# Redesigning an antibody against a Bradyrhizobium response regulator

The target was a response regulator from Bradyrhizobium, possibly a single domain of it. The site spanned several short helical stretches and a loop, mixing acidic side chains with small hydrophobic patches.

Target sequence: MAHTLNIISVVCDDQSVREPLMDMIIAAGCVAELFRSADEFLSSKSDIRTSCLIADMQLTSASGLDLYEQLIASGKTIPTILLVAGPDDDNRARALQAGVSQVLRKPFDKGELLACIKSTFKDRKTIRGRP

Starting antibody Fv: VH: EVQLVESGGGLMRPGGSLKLSCAASGFTFDKYRMSWVRQTPEKRLEWVAYISPRGSTTYYADTEKGRFTISRDNAKNTLYLQLSSLKIEDTAMYYCVRDVFFKRLLDYWGQGTSVTVSS VL: DIKMTQSPSSMYASLGERVTFTCKASQDIDNKLSWFQQRPGKSPKTLIYRASTLRDGVPSRFSGSGSGQDYSLTISSLEYEDMGVYFCLQSYKNQYTFGGGTKLELK

This is the structural model for those sequences.
């Protein structure tokens, strides 16, 4: 088995969502890094080492899509899963059109999250197929 | 050198519509969030709206929600503000502003374009 | 919306004086505060962002301080070109809000 350390960063201001996500990520064989805000993530330099970003669409001082747009503007193409509340087809469509990899509706079960992560890493391997 | 040049202001009647433009030069336009800020005759500054670098997100001041539309054309390096259903209280100098989101910095302001709404 | 209250609304001062403006937010804004100067007939110019970071090219006689809800801008020794109106802005929330401004006039 390859020993590639995949770091998944989670940006969510709700601890009751962050902690279960950490457990699921670790169970999937990845490293989890947790952040309460977009500002905390951006100031931490974690954007350089992050393999996949999971961000809540609604954050206290920004949206997850604002964070994604800032990363793209900075030349950082991190595969991103956005967490949205409820039936939110307009926000889902907007995010996918912007280039977000996956949109996952809350609440979600472990299987749904792991499927999104797996699909995101398949897309990343396709982009990074060169040695 | 960074330049932001607004145009399209004028005298309007209430209920009218007007589209403001801002020509940007001297920087990579599609890398920046852009904002519109207006200054009333009483000299109060009011943020109006911002748009993300690729236009994927927009936000509007709650008082202007539904009447204004911010947009951008990155191929033309131009920011727009569509004003609709104009009211007398929309009378202001409208500024185009470069918004460095991750620094929380509004770093360059244009000269402004004047909008007057009167009956 | 977060209300920003500036005081005083106007102020008279002499060249060389130390001048302090204040800005109070209706809630904690985590130092996401900027200060602007507007000289007569000109567009606003950013002096300070993130409460205390001086923008490149702004004279060192300007300084910002504060945290939480209470912020200040200080000019250590007033010069003629400092006359104008000073505004604060919070950008903690997406609904940016400005203070009402403080007009600085020479005595």

Every structure here, and every gain, loss or tie, is a computed estimate rather than a measurement.

Antibody residues carry H: (heavy) or L: (light), numbered sequentially along each chain; unprefixed residues belong to the target. Initially, CDR-H1 and CDR-H2 faced the helix bearing Asp66, Glu69 and Ala73, while CDR-H3 and CDR-L1 reached Asp39. Each design was built on and compared with the template, the best design up to that point.

## H:K31P, H:R33Y and H:S52D

With these swaps in CDR-H1 and CDR-H2, predicted binding was sharply reduced. No reliable pose emerged. In the template, H:Lys31 rested on Ala73, H:Arg33 formed a salt bridge with Asp66, and H:Ser52 hydrogen-bonded to Glu69. Removing a positive charge and adding a negative one probably suited this acidic patch poorly.

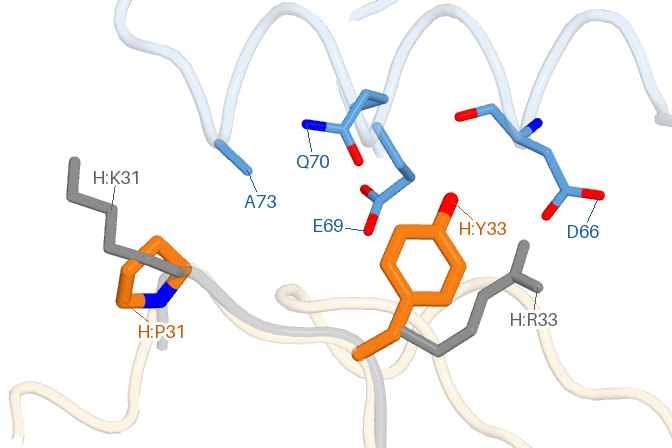
H:K31P and H:R33Y overlaid on the template's pose near Asp66, Glu69 and Ala73, with old side chains gray, new ones orange and target residues blue. Only one of the repeated predictions is pictured each time, with dashes for its possible hydrogen bonds; the text goes by what most predictions agree on, which may be fewer bonds.

## H:S56L and H:F102A

This pair ranked higher and became the template. In CDR-H2, H:Leu56 traded serine's hydrogen bond to Glu69 for packing against Glu69 and Ala98, suggesting room for a larger nonpolar group. In CDR-H3, H:Ala102 still reached Leu42, as the phenylalanine had.

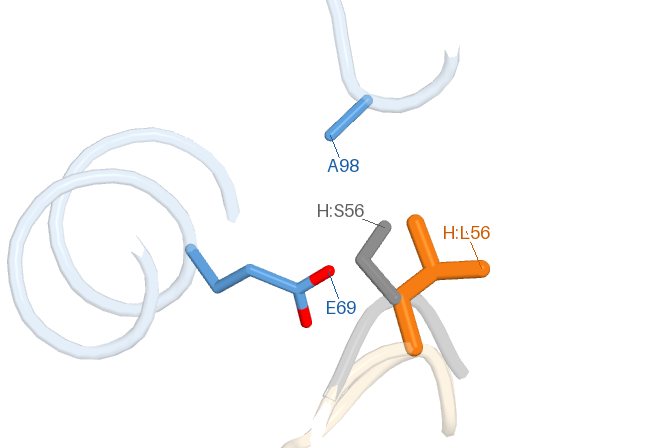
H:S56L beside Glu69 and Ala98.

## H:R54L, H:F101L and L:N94M

Predicted binding was greatly improved, and all three swaps were carried forward. H:Leu54 gave up arginine's salt bridge to Glu69 and hydrogen bond to Ala98, but packed on Glu69 and Ile72. H:Leu101 lost Ala38 while retaining Leu42, Ala62 and Gln70. In CDR-L3, L:Met94 replaced a hydrogen bond to Ala62 with a backbone-to-backbone bond to Thr60 and packing on Ser61. Flexible nonpolar side chains may have fitted more snugly, though no swap could be credited alone.

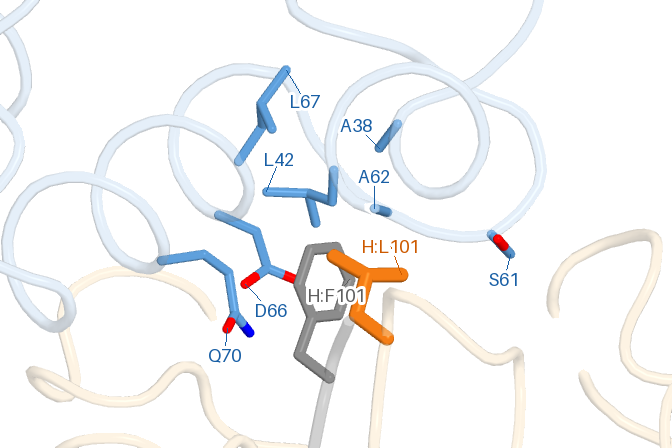
H:F101L among Ala38, Leu42, Ala62 and Gln70.

## H:L56F, H:A102G and H:R104G

Together, these swaps were predicted to be harmful. H:Phe56 reached Gln97 and Ala98 but left Leu65 and Arg94, and H:Gly102 only grazed Leu42. Glycine at H:104 erased arginine's salt bridge with Asp39 and hydrogen bonds to Thr60 and Ser61, plausibly the greatest cost.

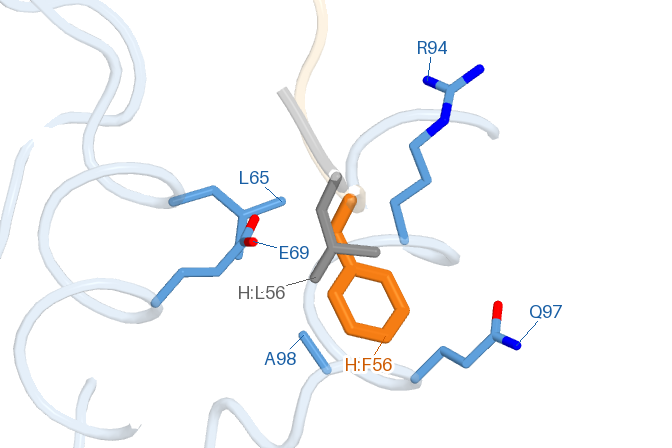
H:L56F near Leu65, Glu69, Arg94, Gln97 and Ala98.

## H:L101H, H:A102L and H:R104K

This CDR-H3 design ranked far lower, and its placement was too uncertain to read contacts. Histidine brought polarity to a position facing Leu42, and leucine added bulk next door. Lysine kept the charge at H:104 but lacked arginine's broad hydrogen-bonding group. Any of these might have contributed.

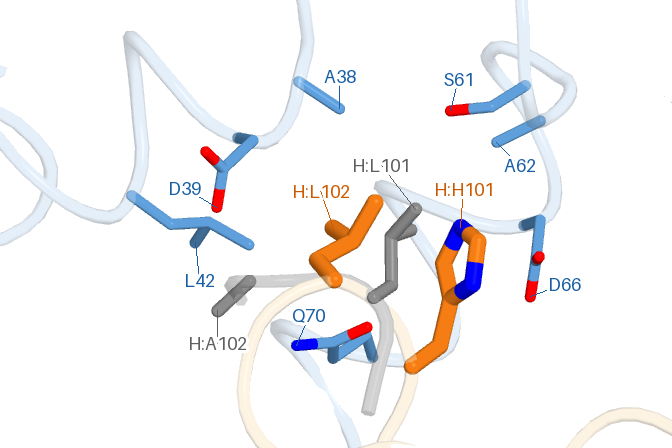
H:L101H and H:A102L near Asp39, Leu42, Ala62 and Gln70.

## H:S52N and H:Y59F

These CDR-H2 swaps strongly reduced predicted binding, leaving no dependable model of the complex. H:Tyr59 had made no lasting contact, whereas H:Ser52 had nestled against Asp66 and hydrogen-bonded to Glu69. Crowding by the larger asparagine seemed the likelier explanation.

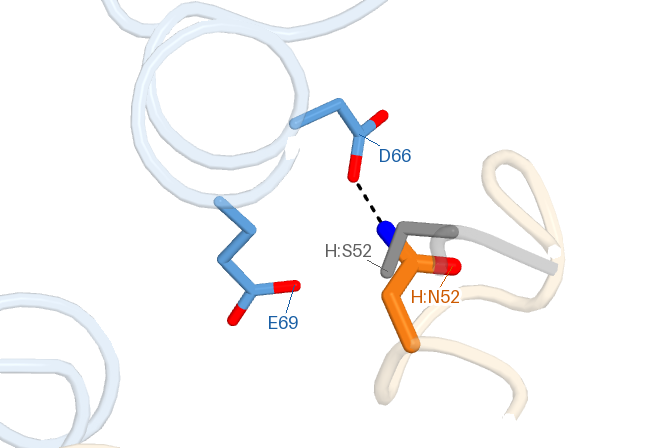
H:S52N beside Asp66 and Glu69.

## H:K31R and H:Y59R

Predicted binding was essentially unchanged, so the template stayed. H:Arg31 brushed Gln70 and Ala73, where lysine had packed on Ala73, and H:59 remained unengaged. Neither arginine found an acidic partner, which may explain the tie.

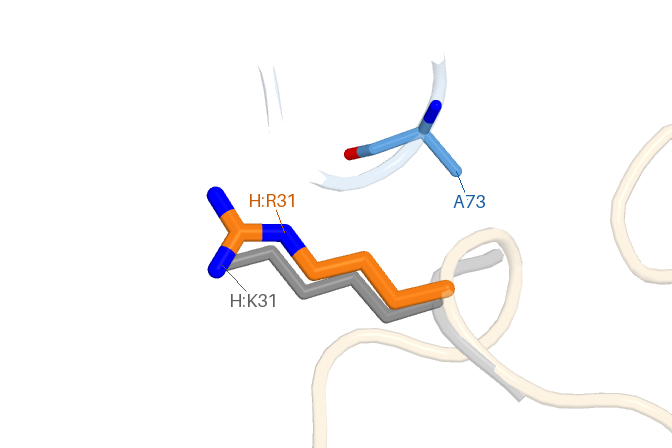
H:K31R beside Ala73.

## H:L54F, H:L101Y and H:R104K

The combination ranked much lower. Both rings kept the leucines' contacts, H:Phe54 adding Ala73 and H:Tyr101 adding Ala38. However, H:Lys104 lost the Asp39 salt bridge and Thr60 hydrogen bond, although L:Lys32 now paired with Asp39. Hydrogen bonds from H:Arg33 and L:Tyr92 to the Thr60–Ser61 loop also vanished. Extra packing apparently could not offset the disturbed polar network.

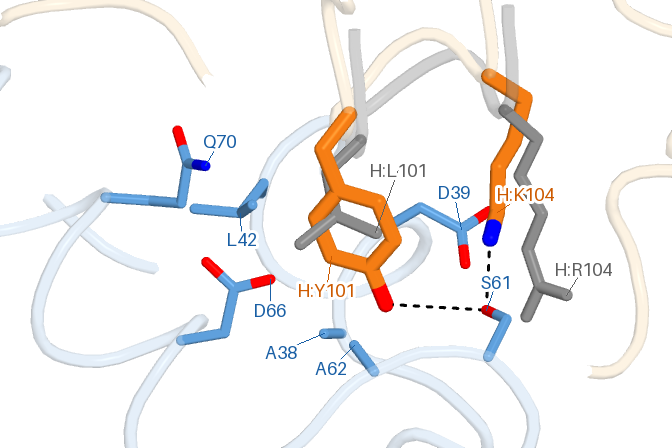
H:L101Y and H:R104K near Ala38, Asp39, Leu42 and Ser61.

## H:L54N and L:K32N

The two asparagines were predicted to be very harmful, and the antibody had no convincing pose. L:Lys32 had only skimmed Asp39, but H:Leu54 had covered Ile72. A polar amide was probably a poor substitute against that hydrophobic side chain.

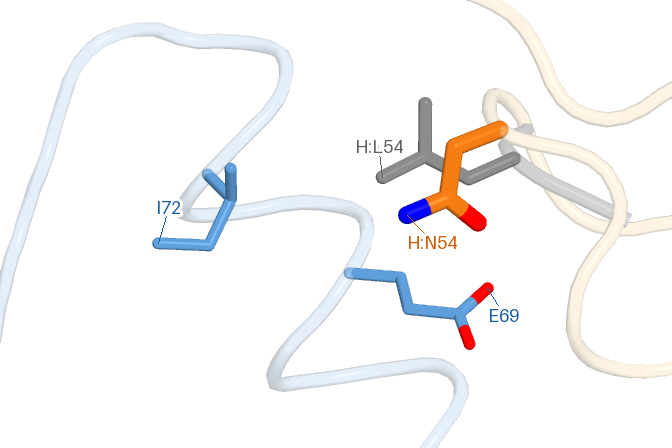
H:L54N beside Glu69 and Ile72.

## H:S52K, H:L56K and H:R104N

Predicted binding fell steeply, with no trustworthy arrangement of the complex. Lysines might seem natural partners for Asp66 and Glu69, but one took serine's close-fitting place and the other replaced leucine's packing on Leu65 and Glu69. Asparagine also removed the charge facing Asp39. Size and burial may have mattered more than overall charge.

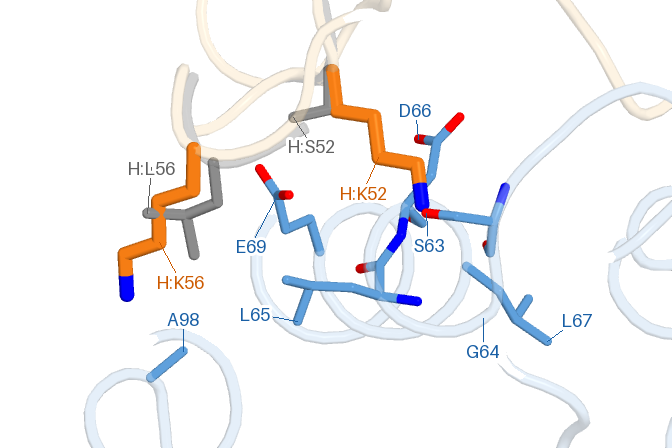
H:S52K and H:L56K overlaid on the template's pose near Leu65, Asp66 and Glu69.

## H:P53A and L:K32Y

These swaps were predicted to be helpful and entered the template. In CDR-L1, L:Tyr32 both packed on and hydrogen-bonded to Asp39, which lysine had scarcely reached. H:Ala53 made only glancing contacts where proline had packed on Gln70, while H:Lys31 gained a backbone hydrogen bond to Gln70. The tyrosine offered the clearer explanation, though a more flexible CDR-H2 might also have helped.

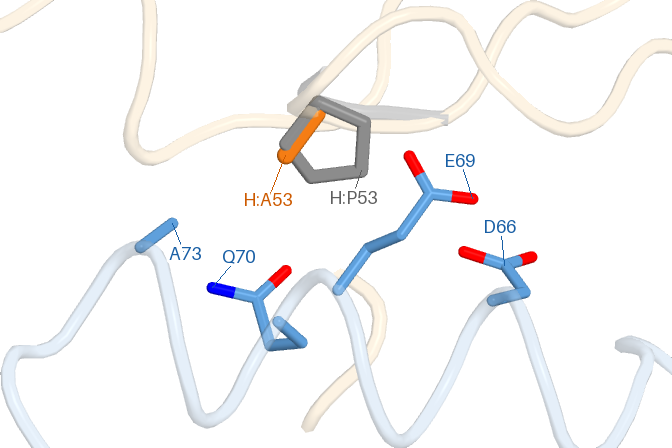
H:P53A near Glu69, Gln70 and Ala73.

## H:A53K and L:Y32K

With both lysines, the design ranked far lower and could not be placed reliably. Reverting L:32 removed tyrosine's hold on Asp39, but earlier templates had tolerated lysine there. Suspicion therefore fell on H:Lys53, perhaps too long for the space beside Gln70 and Ala73.

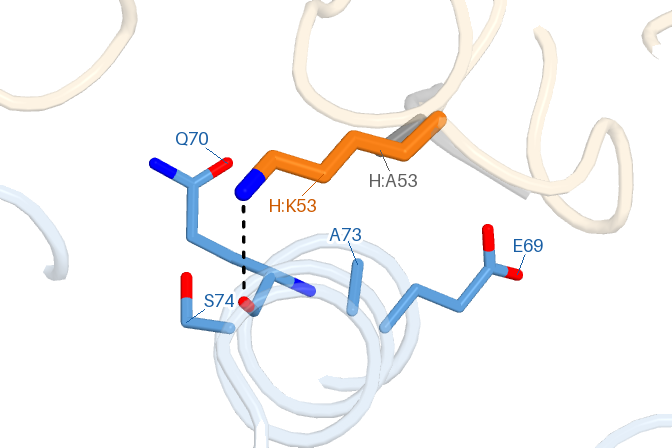
H:A53K near Glu69, Gln70, Ala73 and Ser74.

## H:Y50R, H:L56Y and L:D30G

Predicted binding improved, making this the new template. H:Tyr56 extended leucine's packing on Glu69 across Leu65, Arg94, Gln97 and Ala98. H:Arg50 lost tyrosine's hydrogen bond to Asp66, and L:Gly30 lost a salt bridge to Arg36. Meanwhile the unedited H:Tyr59 engaged, packing on Ala62 and hydrogen-bonding to Asp66 and the Ser63 backbone. The two tyrosines plausibly outweighed the losses, so the earlier setback with H:Phe56 may have reflected its accompanying glycines.

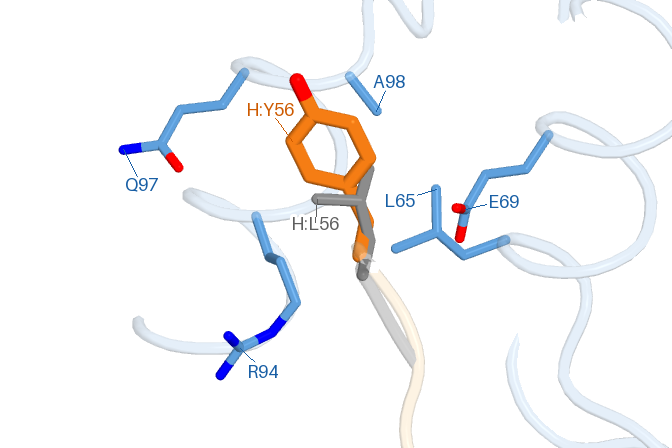
H:L56Y among Leu65, Glu69, Arg94, Gln97 and Ala98.

## H:K31S and H:A53H

This pair ranked lower. H:His53 packed on Glu69 and Gln70 and hydrogen-bonded to Gln70, but H:Ser31 lost lysine's backbone bond to Gln70. H:Ser52 and H:Thr57 also left Asp66, and H:Tyr56 lost its backbone bond to Glu69. The bulkier histidine may have nudged CDR-H2 out of position.

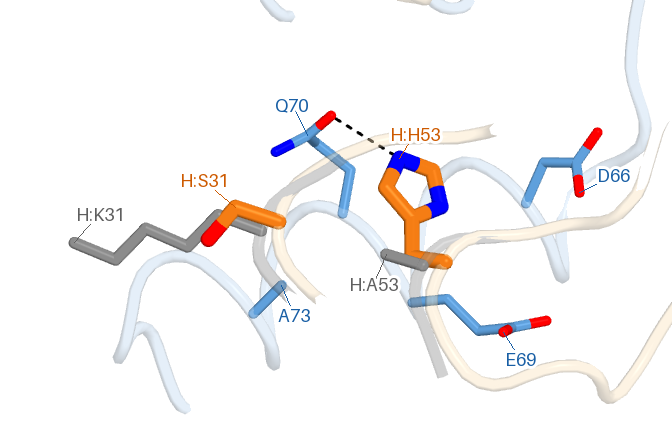
H:A53H and H:K31S near Asp66, Glu69, Gln70 and Ala73.

## H:Y59L, L:Y32P and L:K93Y

These swaps reduced predicted binding. H:Leu59 lost tyrosine's contacts with Ala62, Ser63 and Asp66, and L:Pro32 let go of Asp39. L:Tyr93 packed on Thr60 more firmly than lysine had, but apparently could not make up for two hydroxyl-bearing rings that had each engaged an aspartate.

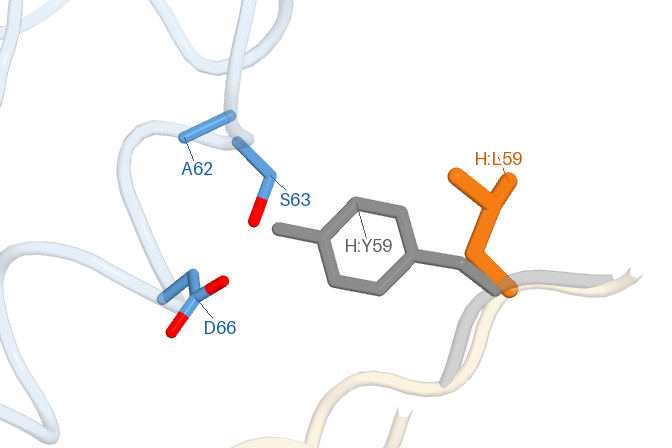
H:Y59L near Ala62, Ser63 and Asp66.

## H:L54H and H:G55D

The predicted effect was severely harmful, and no credible pose remained. Both original residues had made backbone hydrogen bonds to Glu69. Aspartate probably introduced repulsion there and restricted the turn, while histidine offered Ile72 a more polar partner.

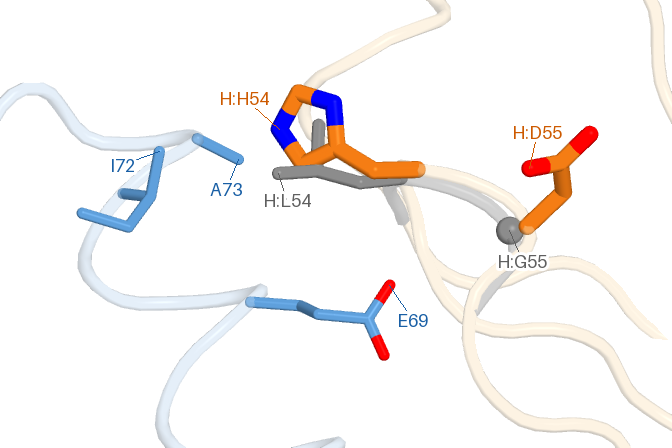
H:L54H and H:G55D overlaid on the template's pose near Glu69, Ile72 and Ala73.

## The best design and what the target wants

The best design came from H:Y50R, H:L56Y and L:D30G, and also carried H:P53A, H:R54L, H:F101L, H:F102A, L:K32Y and L:N94M. It ranked far higher than the start, with a confidently predicted interface.

Final sequence: VH: EVQLVESGGGLMRPGGSLKLSCAASGFTFDKYRMSWVRQTPEKRLEWVARISALGYTTYYADTEKGRFTISRDNAKNTLYLQLSSLKIEDTAMYYCVRDVLAKRLLDYWGQGTSVTVSS VL: DIKMTQSPSSMYASLGERVTFTCKASQDIGNYLSWFQQRPGKSPKTLIYRASTLRDGVPSRFSGSGSGQDYSLTISSLEYEDMGVYFCLQSYKMQYTFGGGTKLELK

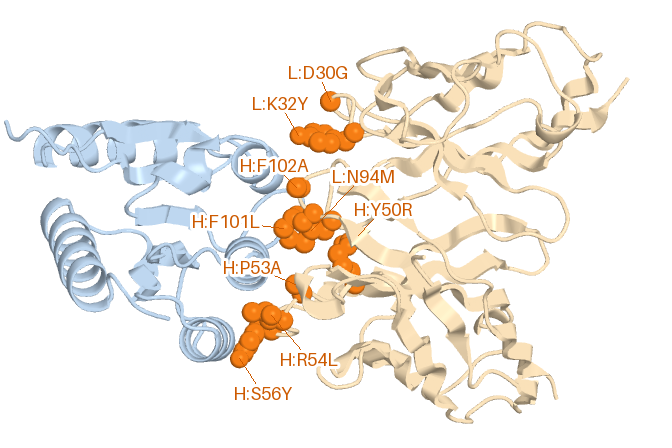
The final complex, with the target pale blue, the antibody pale orange and side chains differing from the start as orange spheres.

Because swaps always came in groups, single-position preferences remain inferences. The predictions favored a CDR-H2 wrapped around Glu69: small residues at H:52, H:53 and H:55, leucine at H:54 against Ile72, and tyrosine at H:56 spanning Leu65 to Ala98. Around Asp66, they favored the H:Arg33 salt bridge and the H:Tyr59 hydrogen bond.

Across the site, the preferred arrangement placed nonpolar H:Leu101 and H:Ala102 against Leu42, H:Arg104 and L:Tyr32 on Asp39, and L:Met94 along the Thr60–Ala62 loop. The predictions argued against enlarging H:52 or H:53, adding acids near Glu69, putting asparagine or histidine at H:54, and replacing H:Arg104, even with lysine.